A protein surface that mixes greasy side chains with charged ones poses a double problem: a binder has to cover the nonpolar carbon while leaving every charge either water or a partner. The site on this target, an Xcc1710-like domain-containing protein from Pseudomonadota, was such a surface, with leucines and a methionine lying among arginines and acids on a helix and its neighbouring strands. All structures and binding effects described here were computed, and none was measured.

The target's sequence was: MQIELNNIDPNINRIIAYSDDYFKLANKVIHSNLVISKDNLCEDLLTDNFQDFALQHLKKIMLWKPELILIGTGKTLNCPNEGWVDYANKKNIGLEIMSTGAACRSYNLLIDEGRNVVACLFLTKKN

The starting design, a 91-residue minibinder, was: MRLRRRLSRAERELRARAFRIARDAGERSKSEEGRREVAEELAALFAEYGIPVRAEEFERALTGDGDDGEDAVAMVMALLRAYEVRRRRRQ

Computed backbone of the complex, before any changes:
Amino acid sequence: MQIELNNIDPNINRIIAYSDDYFKLANKVIHSNLVISKDNLCEDLLTDNFQDFALQHLKKIMLWKPELILIGTGKTLNCPNEGWVDYANKKNIGLEIMSTGAACRSYNLLIDEGRNVVACLFLTKKN
Amino acid sequence: MRLRRRLSRAERELRARAFRIARDAGERSKSEEGRREVAEELAALFAEYGIPVRAEEFERALTGDGDDGEDAVAMVMALLRAYEVRRRRRQ
Repeated sequence: MQIELNNIDPNINRIIAYSDDYFKLANKVIHSNLVISKDNLCEDLLTDNFQDFALQHLKKIMLWKPELILIGTGKTLNCPNEGWVDYANKKNIGLEIMSTGAACRSYNLLIDEGRNVVACLFLTKKN
Repeated sequence: MRLRRRLSRAERELRARAFRIARDAGERSKSEEGRREVAEELAALFAEYGIPVRAEEFERALTGDGDDGEDAVAMVMALLRAYEVRRRRRQ
């Protein structure tokens, strides 16, 4: 096969695989909750569990100035977040909340379209 | 101008109705036939709001394990936000 899609730009962060206790990128495996964008990542901006994630943490993510924030909450979505969505929208930032697997897949699709997206990914092992 | 507001009343209504369809589907979305039915219901709902998402898009999103209906709605909403931003840039 000619060069795979994941070889188009090796400097862009893509999520190649995920499981209940890790995220795999091109050159490393991350065993923590993860905030990731196409050119940046941080392993220590999220709470250990999604249940402790609050507006103050969202405000820190918004400093990355994305057009869209994805939150992967673990295995299932069960958090009512109308206040967070409204707050982000007032700052011209979209917010979508879903399971971590869906967030990983959505993130990859969006960065392949050149979108400025940040994903906040909680490992399903603890969520 | 209200271009900074990303949630309209219509968008909130659509999201609420879509999530209700996904929740009412329950275990139906775990079989191939049930996923197709849920995908068609969601596509019809979005078409009612003038948003032509093909049932295939929802069905593809429903192929994971677990509670896929709500994830499919969230993934489609994320993609629609990206489309809206691109549309506005062209103006």

This first parent was modelled docking mainly through helix 4, which ran from target Ser99 and Ala102 past Glu96 to Glu67. From helix 1, binder Arg12 and Arg15 formed salt bridges to target Asp86 and Glu96, respectively. Each candidate carried swaps in the binder and replaced the parent only if it ranked higher.

Phe19 to Trp, Met77 to Tyr and Arg81 to Leu produced looser predicted binding than the parent showed. Binder Arg81 had lain against target Leu68 and Gly94 and paired with Glu96. Leucine cannot form that salt bridge, a plausible cost, although the candidate gave no reliable pose and the new aromatics may have contributed.

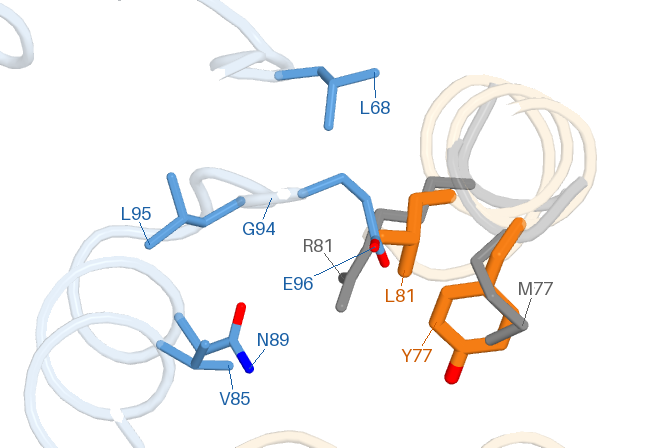
Arg81 to Leu and Met77 to Tyr, with old side chains gray, new ones orange, and target residues including Leu68, Gly94 and Glu96 blue. Each close-up shows one of several predicted models, with close polar atoms joined by dashes; the description keeps to bonds found in a majority of the models.

The candidate with Arg6 to Tyr and Ala78 to Ile performed worse than the parent in the prediction. Binder Arg6, in a loop, had no lasting target contact, whereas Ala78 on helix 4 rested on target Glu96. A branched side chain may have fitted poorly there, but no dependable complex emerged to show it.

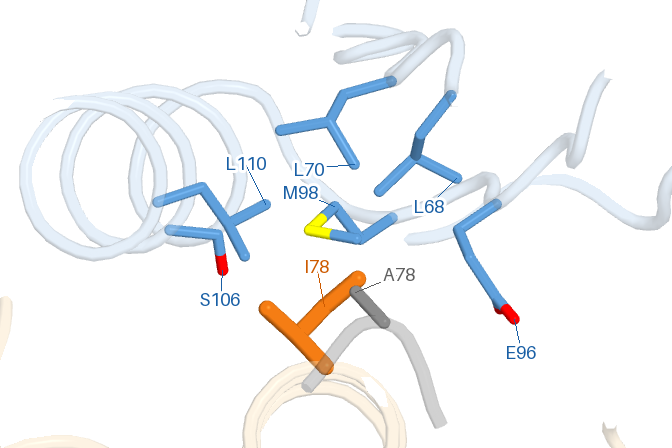
Ala78 to Ile, with target Leu68, Leu70, Glu96 and Met98.

Once Met75 to Leu, Ala78 to Val and Arg86 to Ile were in the sequence, predicted affinity was lower. Binder Met75 had touched target Ala102, and binder Arg86 had sat near the like charge of target Arg115. The docking became uncertain, suggesting that any relief of repulsion was outweighed by adding branched side chains along helix 4.

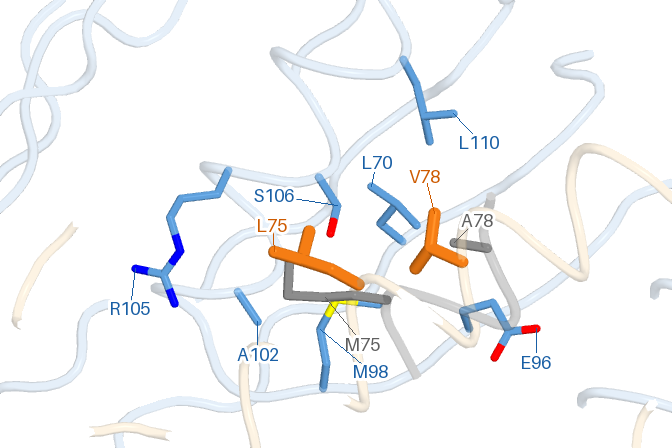
Ala78 to Val and Met75 to Leu, with target Glu96, Met98, Ala102 and Ser106.

With Asp71 to Lys and Arg86 to Asn, the binder was predicted to grip the target less well. Binder Asp71, early in helix 4, had hydrogen-bonded to the backbone and side chain of target Ser99. Lysine cannot accept such bonds and would bring positive charge toward target Arg105. The candidate could not be placed reliably, and neither swap was tested alone.

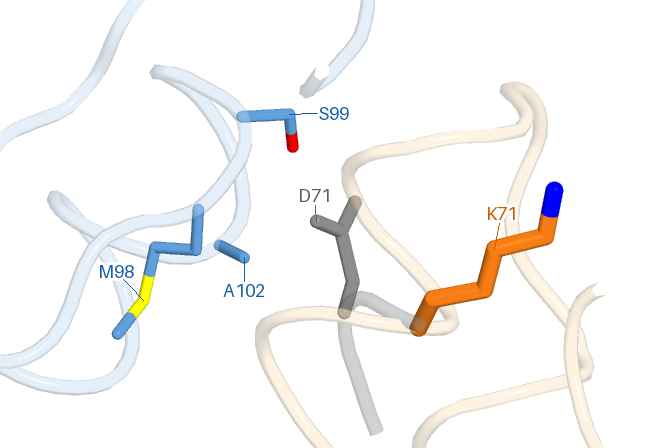
Asp71 to Lys, laid onto the parent's pose, with target Met98, Ser99 and Ala102.

Met1 to Glu, Arg4 to Leu and Ala82 to Thr gave computed binding about equal to the parent's. The binder's opening loop lost its touch on target Asn92, and its Thr82 still met target Arg115 but without alanine's backbone hydrogen bond. A new salt bridge from binder Asp67 to target Arg105 may have compensated.

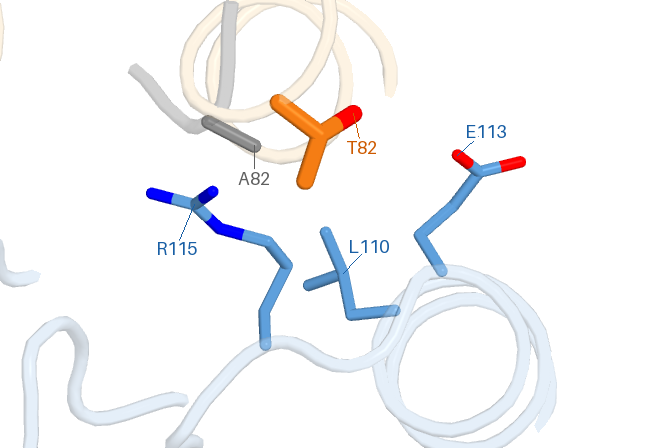
Ala82 to Thr, with target Leu110, Glu113 and Arg115.

The form bearing Arg6 to His and Ala82 to Trp was predicted to perform on a par with the parent. Binder His6 made no persistent contact. The tryptophan spread over target Leu110, Glu113 and Arg115, the backbone bond to Arg115 disappeared, and the binder shifted, its Asp67 reaching target Arg105. Position 82 evidently tolerated bulk, with no net reward in this pairing.

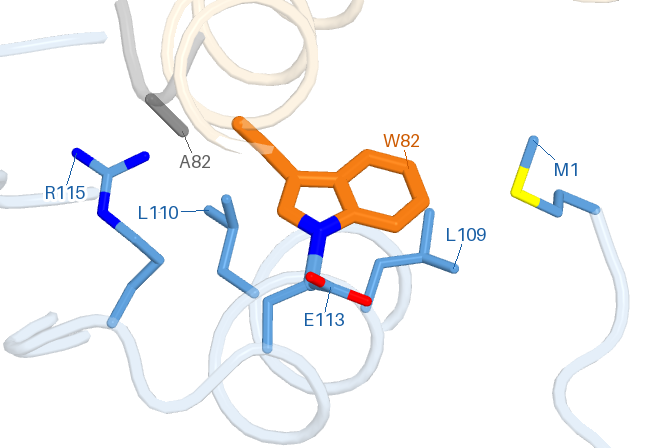
Ala82 to Trp, with target Leu109, Leu110, Glu113 and Arg115.

After Ala74 to Tyr, Arg81 to Asp and Ala82 to Met, expected affinity fell. Binder Ala74 had fitted against target Met98, where a ring might crowd, and aspartate at 81 would confront target Glu96 with its own charge. Both explanations remained inferences, since no trustworthy pose was found.

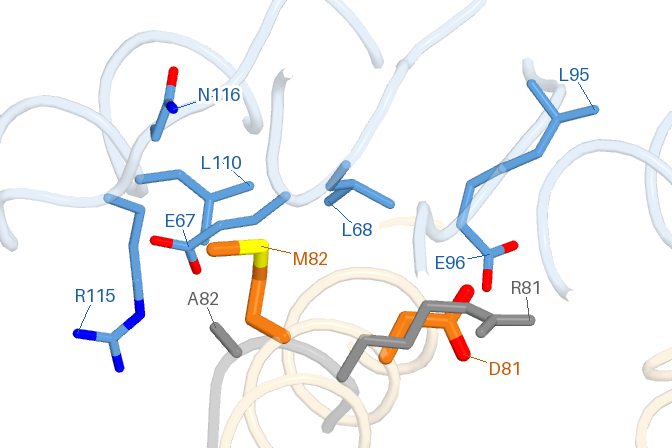
Arg81 to Asp and Ala82 to Met, with target Leu68, Glu96, Leu110 and Arg115.

With Leu7 to Tyr and Met75 to Leu, the modelled grip weakened. Binder Leu7 was a loop residue without a regular partner, which drew suspicion to position 75, over target Ala102. Leucine is shorter and less pliable than methionine and perhaps fitted less well, though the bound arrangement was unresolved.

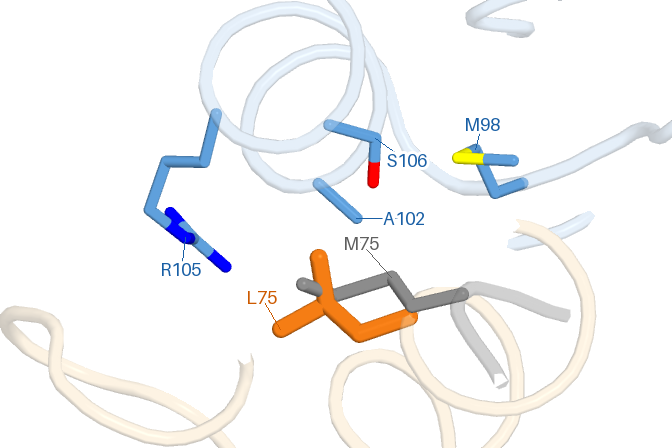
Met75 to Leu, with target Met98, Ala102, Arg105 and Ser106.

Phe58 to Leu, Asp65 to Phe and Asp68 to Pro produced far tighter predicted binding. None of the old residues had held steadily to the target. Now Leu58 on binder helix 3 met target Leu109, as did binder Met75. In the following loop, Phe65 lay against target Ile15, Ala17, Tyr18, Cys104 and Arg105, with a backbone hydrogen bond to that arginine. Binder Pro68 had no stable contact but may have steadied the start of helix 4. Together the swaps appeared to widen the nonpolar interface, and all passed into the new parent.

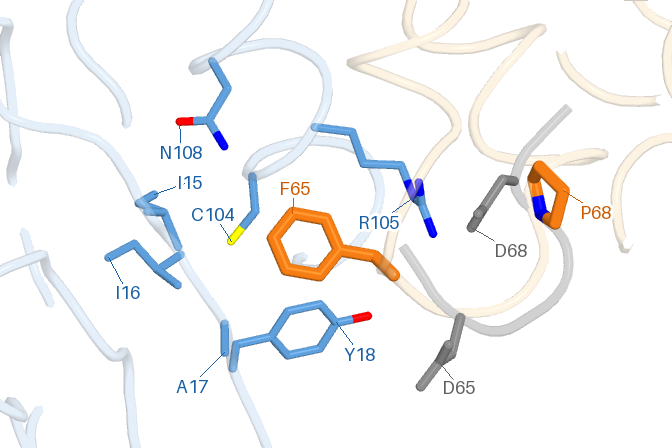
Asp65 to Phe and Asp68 to Pro, the old binder laid onto the new pose, with target Ile15, Ala17, Tyr18, Cys104 and Arg105.

The candidate with Gly64 to Asp and Ala78 to Phe was computed to perform worse than this parent. The ring reached target Leu68, Leu70, Met98 and Leu110, and the aspartate's backbone bonded to target Arg105. However, the binder moved, parting its Leu58 from target Leu109 and its Val53 from target Glu113. Filling one spot apparently cost contacts elsewhere.

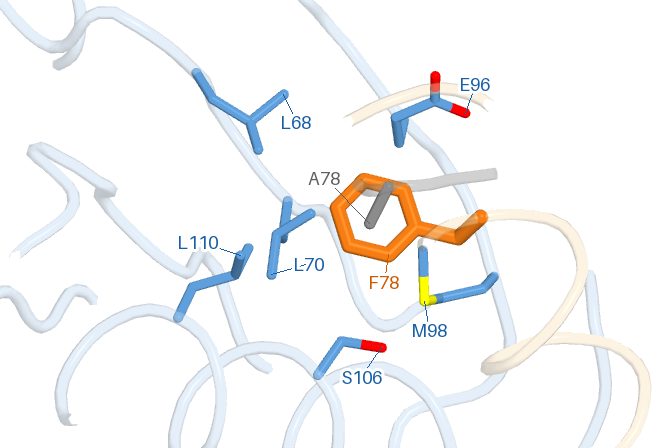
Ala78 to Phe, with target Leu68, Leu70, Met98 and Leu110.

Once Gly66 to Ile, Asp71 to Val and Val85 to Thr were present, predicted affinity was far lower. Binder Asp71 had been salt-bridged to target Arg105, loop Gly66 had grazed the same arginine, and Val85 had leaned on target Glu67. Losing the charge pair or stiffening the loop could explain the drop, but there was no credible pose to examine.

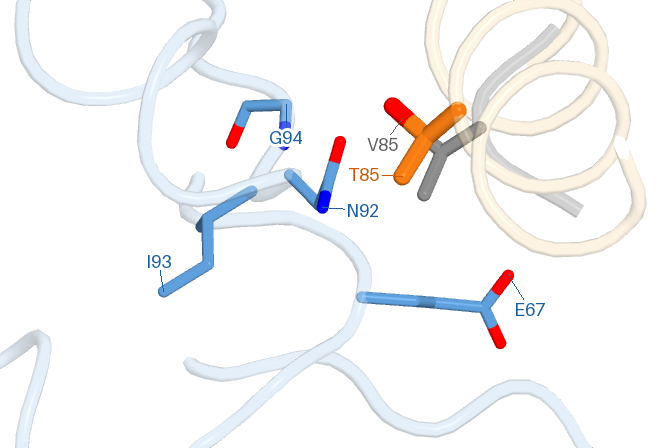
Val85 to Thr, with target Glu67, Asn92, Ile93 and Gly94.

With Phe65 to Asp and Arg86 to Glu, the binder was expected to grip far less well. The glutamate paired with target Arg115, at the price of the parent's salt bridge to target Glu67. The aspartate hydrogen-bonded to target Tyr18 but gave up the ring's broad packing. A carboxylate probably suited that largely nonpolar patch poorly, though either swap could have hurt.

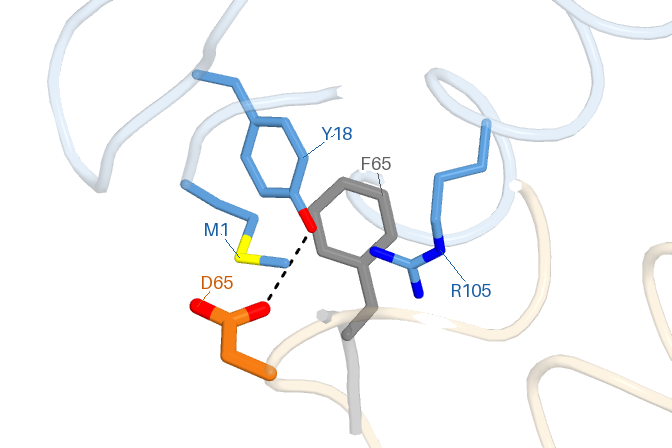
Phe65 to Asp, the old binder laid onto the new pose, with target Met1, Tyr18 and Arg105.

Glu57 to Asp and Phe65 to Ala yielded much tighter computed binding than the parent's. The alanine touched only target Arg105, while the aspartate, on helix 3, settled against target Glu113 and near Asp112 despite their like charges. Those contacts hardly explained the gain. Possibly the shorter acid let helix 3 seat differently, since binder Arg54 gained hydrogen bonds to target Asp112 and Glu113, and binder Arg60 reached target Glu4. Both swaps were carried forward.

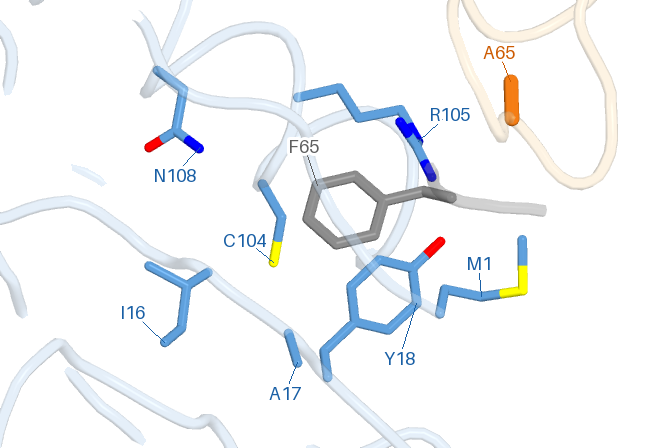
Phe65 to Ala, with target Ile16, Tyr18, Cys104 and Arg105.

The form with Gly64 to Glu and Val85 to Phe fared far worse than the parent in the prediction. Binder Gly64 had bonded through its backbone to target Arg105, and binder Val85 had met target Glu67. Glutamate may have restricted the loop, or the ring may have crowded the far end of the site; the docking was too uncertain to tell.

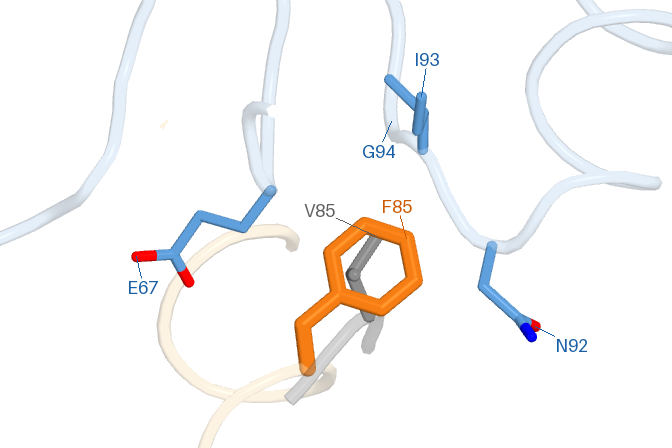
Val85 to Phe, with target Glu67, Asn92, Ile93 and Gly94.

After Arg60 to Ala and Ala65 to Gly, computed affinity dropped sharply. Binder Arg60 had stretched from helix 3 along target Glu4, Leu5 and Asn6 and formed a salt bridge with Asp112; alanine kept only the Glu4 contact. The glycine merely brushed target Arg105, and binder Ala61 lost its backbone bond to that residue. A missing charge pair and a floppier loop were both plausible causes.

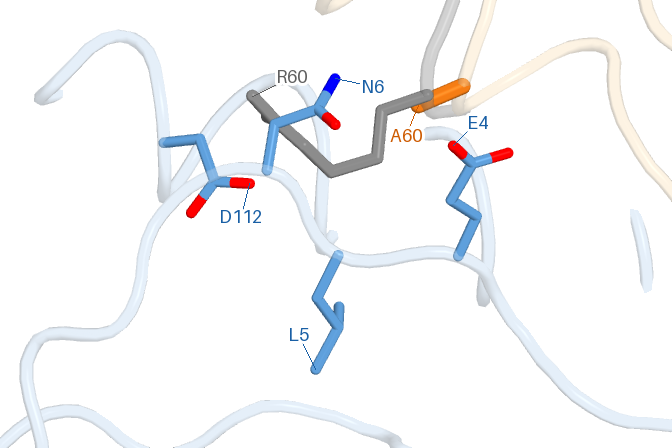
Arg60 to Ala, with target Glu4, Leu5, Asn6 and Asp112.

With Met75 to Ser and Arg86 to Glu, the predicted grip was far weaker. Binder Met75 had covered target Ser106 and Leu109. Serine hydrogen-bonded to the former but left the latter, as did binder Leu58. The glutamate again traded a bridge to target Glu67 for one to Arg115. The new polar bonds seemingly could not repay these losses.

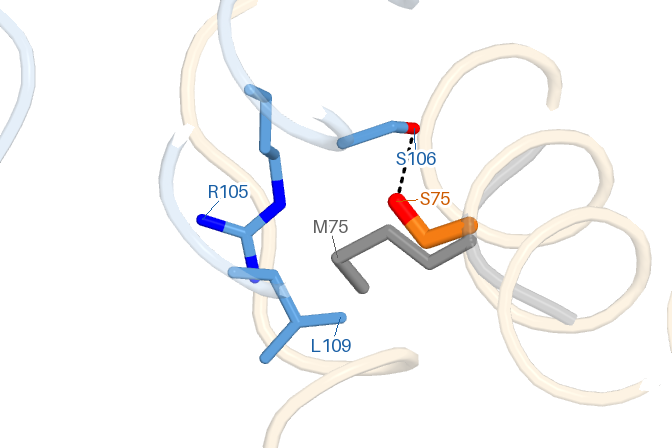
Met75 to Ser, with target Arg105, Ser106 and Leu109.

Ala65 to Tyr and Tyr83 to Glu left modelled binding about equivalent to the parent's. Binder Glu83, on helix 4, formed a salt bridge with target Arg115. Binder Tyr65 made a backbone bond to target Arg105 without the packing phenylalanine had shown, and binder Arg60 slipped from target Leu5 and Asn6. Gains and losses perhaps cancelled, and the parent stayed.

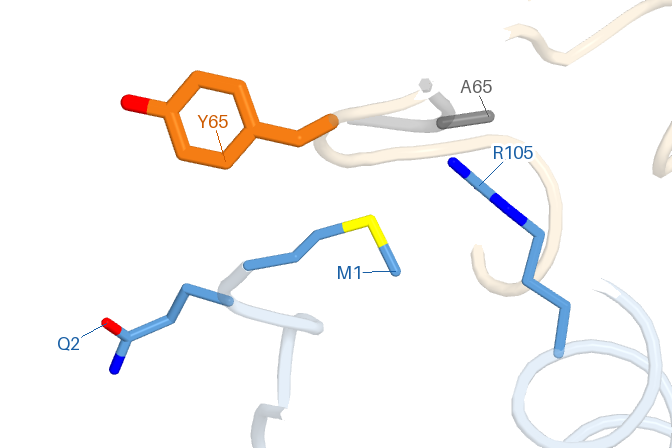
Ala65 to Tyr, with target Met1, Gln2 and Arg105.

The candidate with Ser29 to Val and Ala65 to Phe was predicted to outperform the parent. The ring nestled against target Ile16, Tyr18, Cys104 and Arg105, while binder Ala61 gained target Leu109 and binder Pro68 met target Arg105, although binder Arg54 and Arg60 lost some contacts. Binder Val29, on helix 1, had no regular target partner, so the ring was the likelier contributor, though an effect within the binder remained possible. Both swaps were kept.

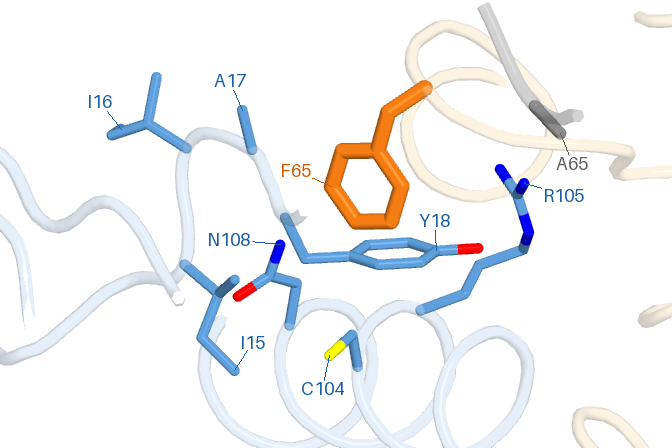
Ala65 to Phe, the old binder laid onto the new pose, with target Ile16, Tyr18, Cys104 and Arg105.

Once Phe65 to Ala and Met77 to Tyr were in place, expected affinity was lower. Alanine retained the backbone bond to target Arg105 but none of the ring's packing. Tyrosine, like methionine, only skimmed target Glu96, from which binder Ala78 withdrew. Losing the ring may have mattered, but that same swap had earlier accompanied a large gain beside Glu57 to Asp, so its effect could not be separated from its company.

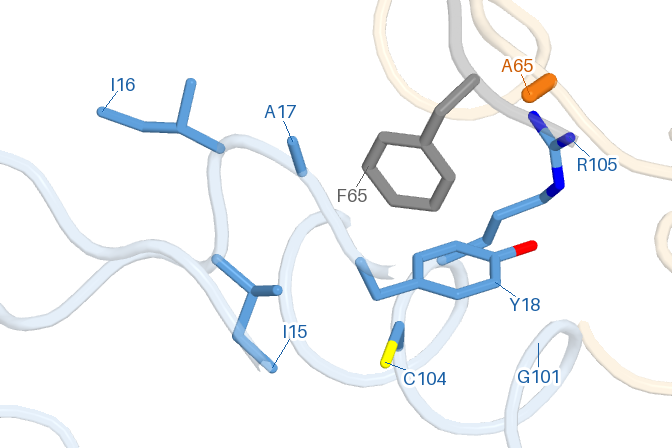
Phe65 to Ala, with target Ile15, Ile16, Tyr18, Cys104 and Arg105.

The best design overall thus carried Ser29 to Val, Glu57 to Asp, Phe58 to Leu, Asp65 to Phe and Asp68 to Pro. It ranked far above the start in predicted binding, and its interface was modelled with confidence.

Its sequence was: MRLRRRLSRAERELRARAFRIARDAGERVKSEEGRREVAEELAALFAEYGIPVRAEDLERALTGFGDPGEDAVAMVMALLRAYEVRRRRRQ

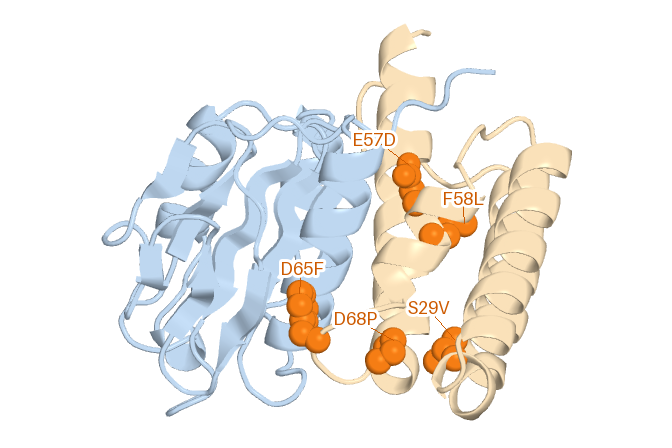
The whole final complex, with the target pale blue, the binder pale orange, and side chains that differ from the start as orange spheres.

The predictions favored a binder that added helix 3 and the following loop to the footing of helix 4. They preferred nonpolar Leu58 and Met75 over target Leu109, and Phe65 on the patch around target Tyr18 and Cys104, although alanine also served at 65 in a high-ranking design. Around these, they favored charge pairs: binder Arg60 with target Asp112, binder Asp71 with target Arg105, binder Arg81 with target Glu96, and binder Arg86 with target Glu67. The binder's short Asp57 belonged to the favored set despite its acidic neighbours on the target.

Because swaps came in groups, the cautions were inferences too. The predictions favored keeping binder Ala74 and Ala78 small, Gly64 and Gly66 flexible, and valine at 85. They went against candidates that put leucine or serine at 75, aspartate or glycine at 65, or tyrosine at 77, and against those that broke the charge pairs, even when a new polar bond formed in exchange.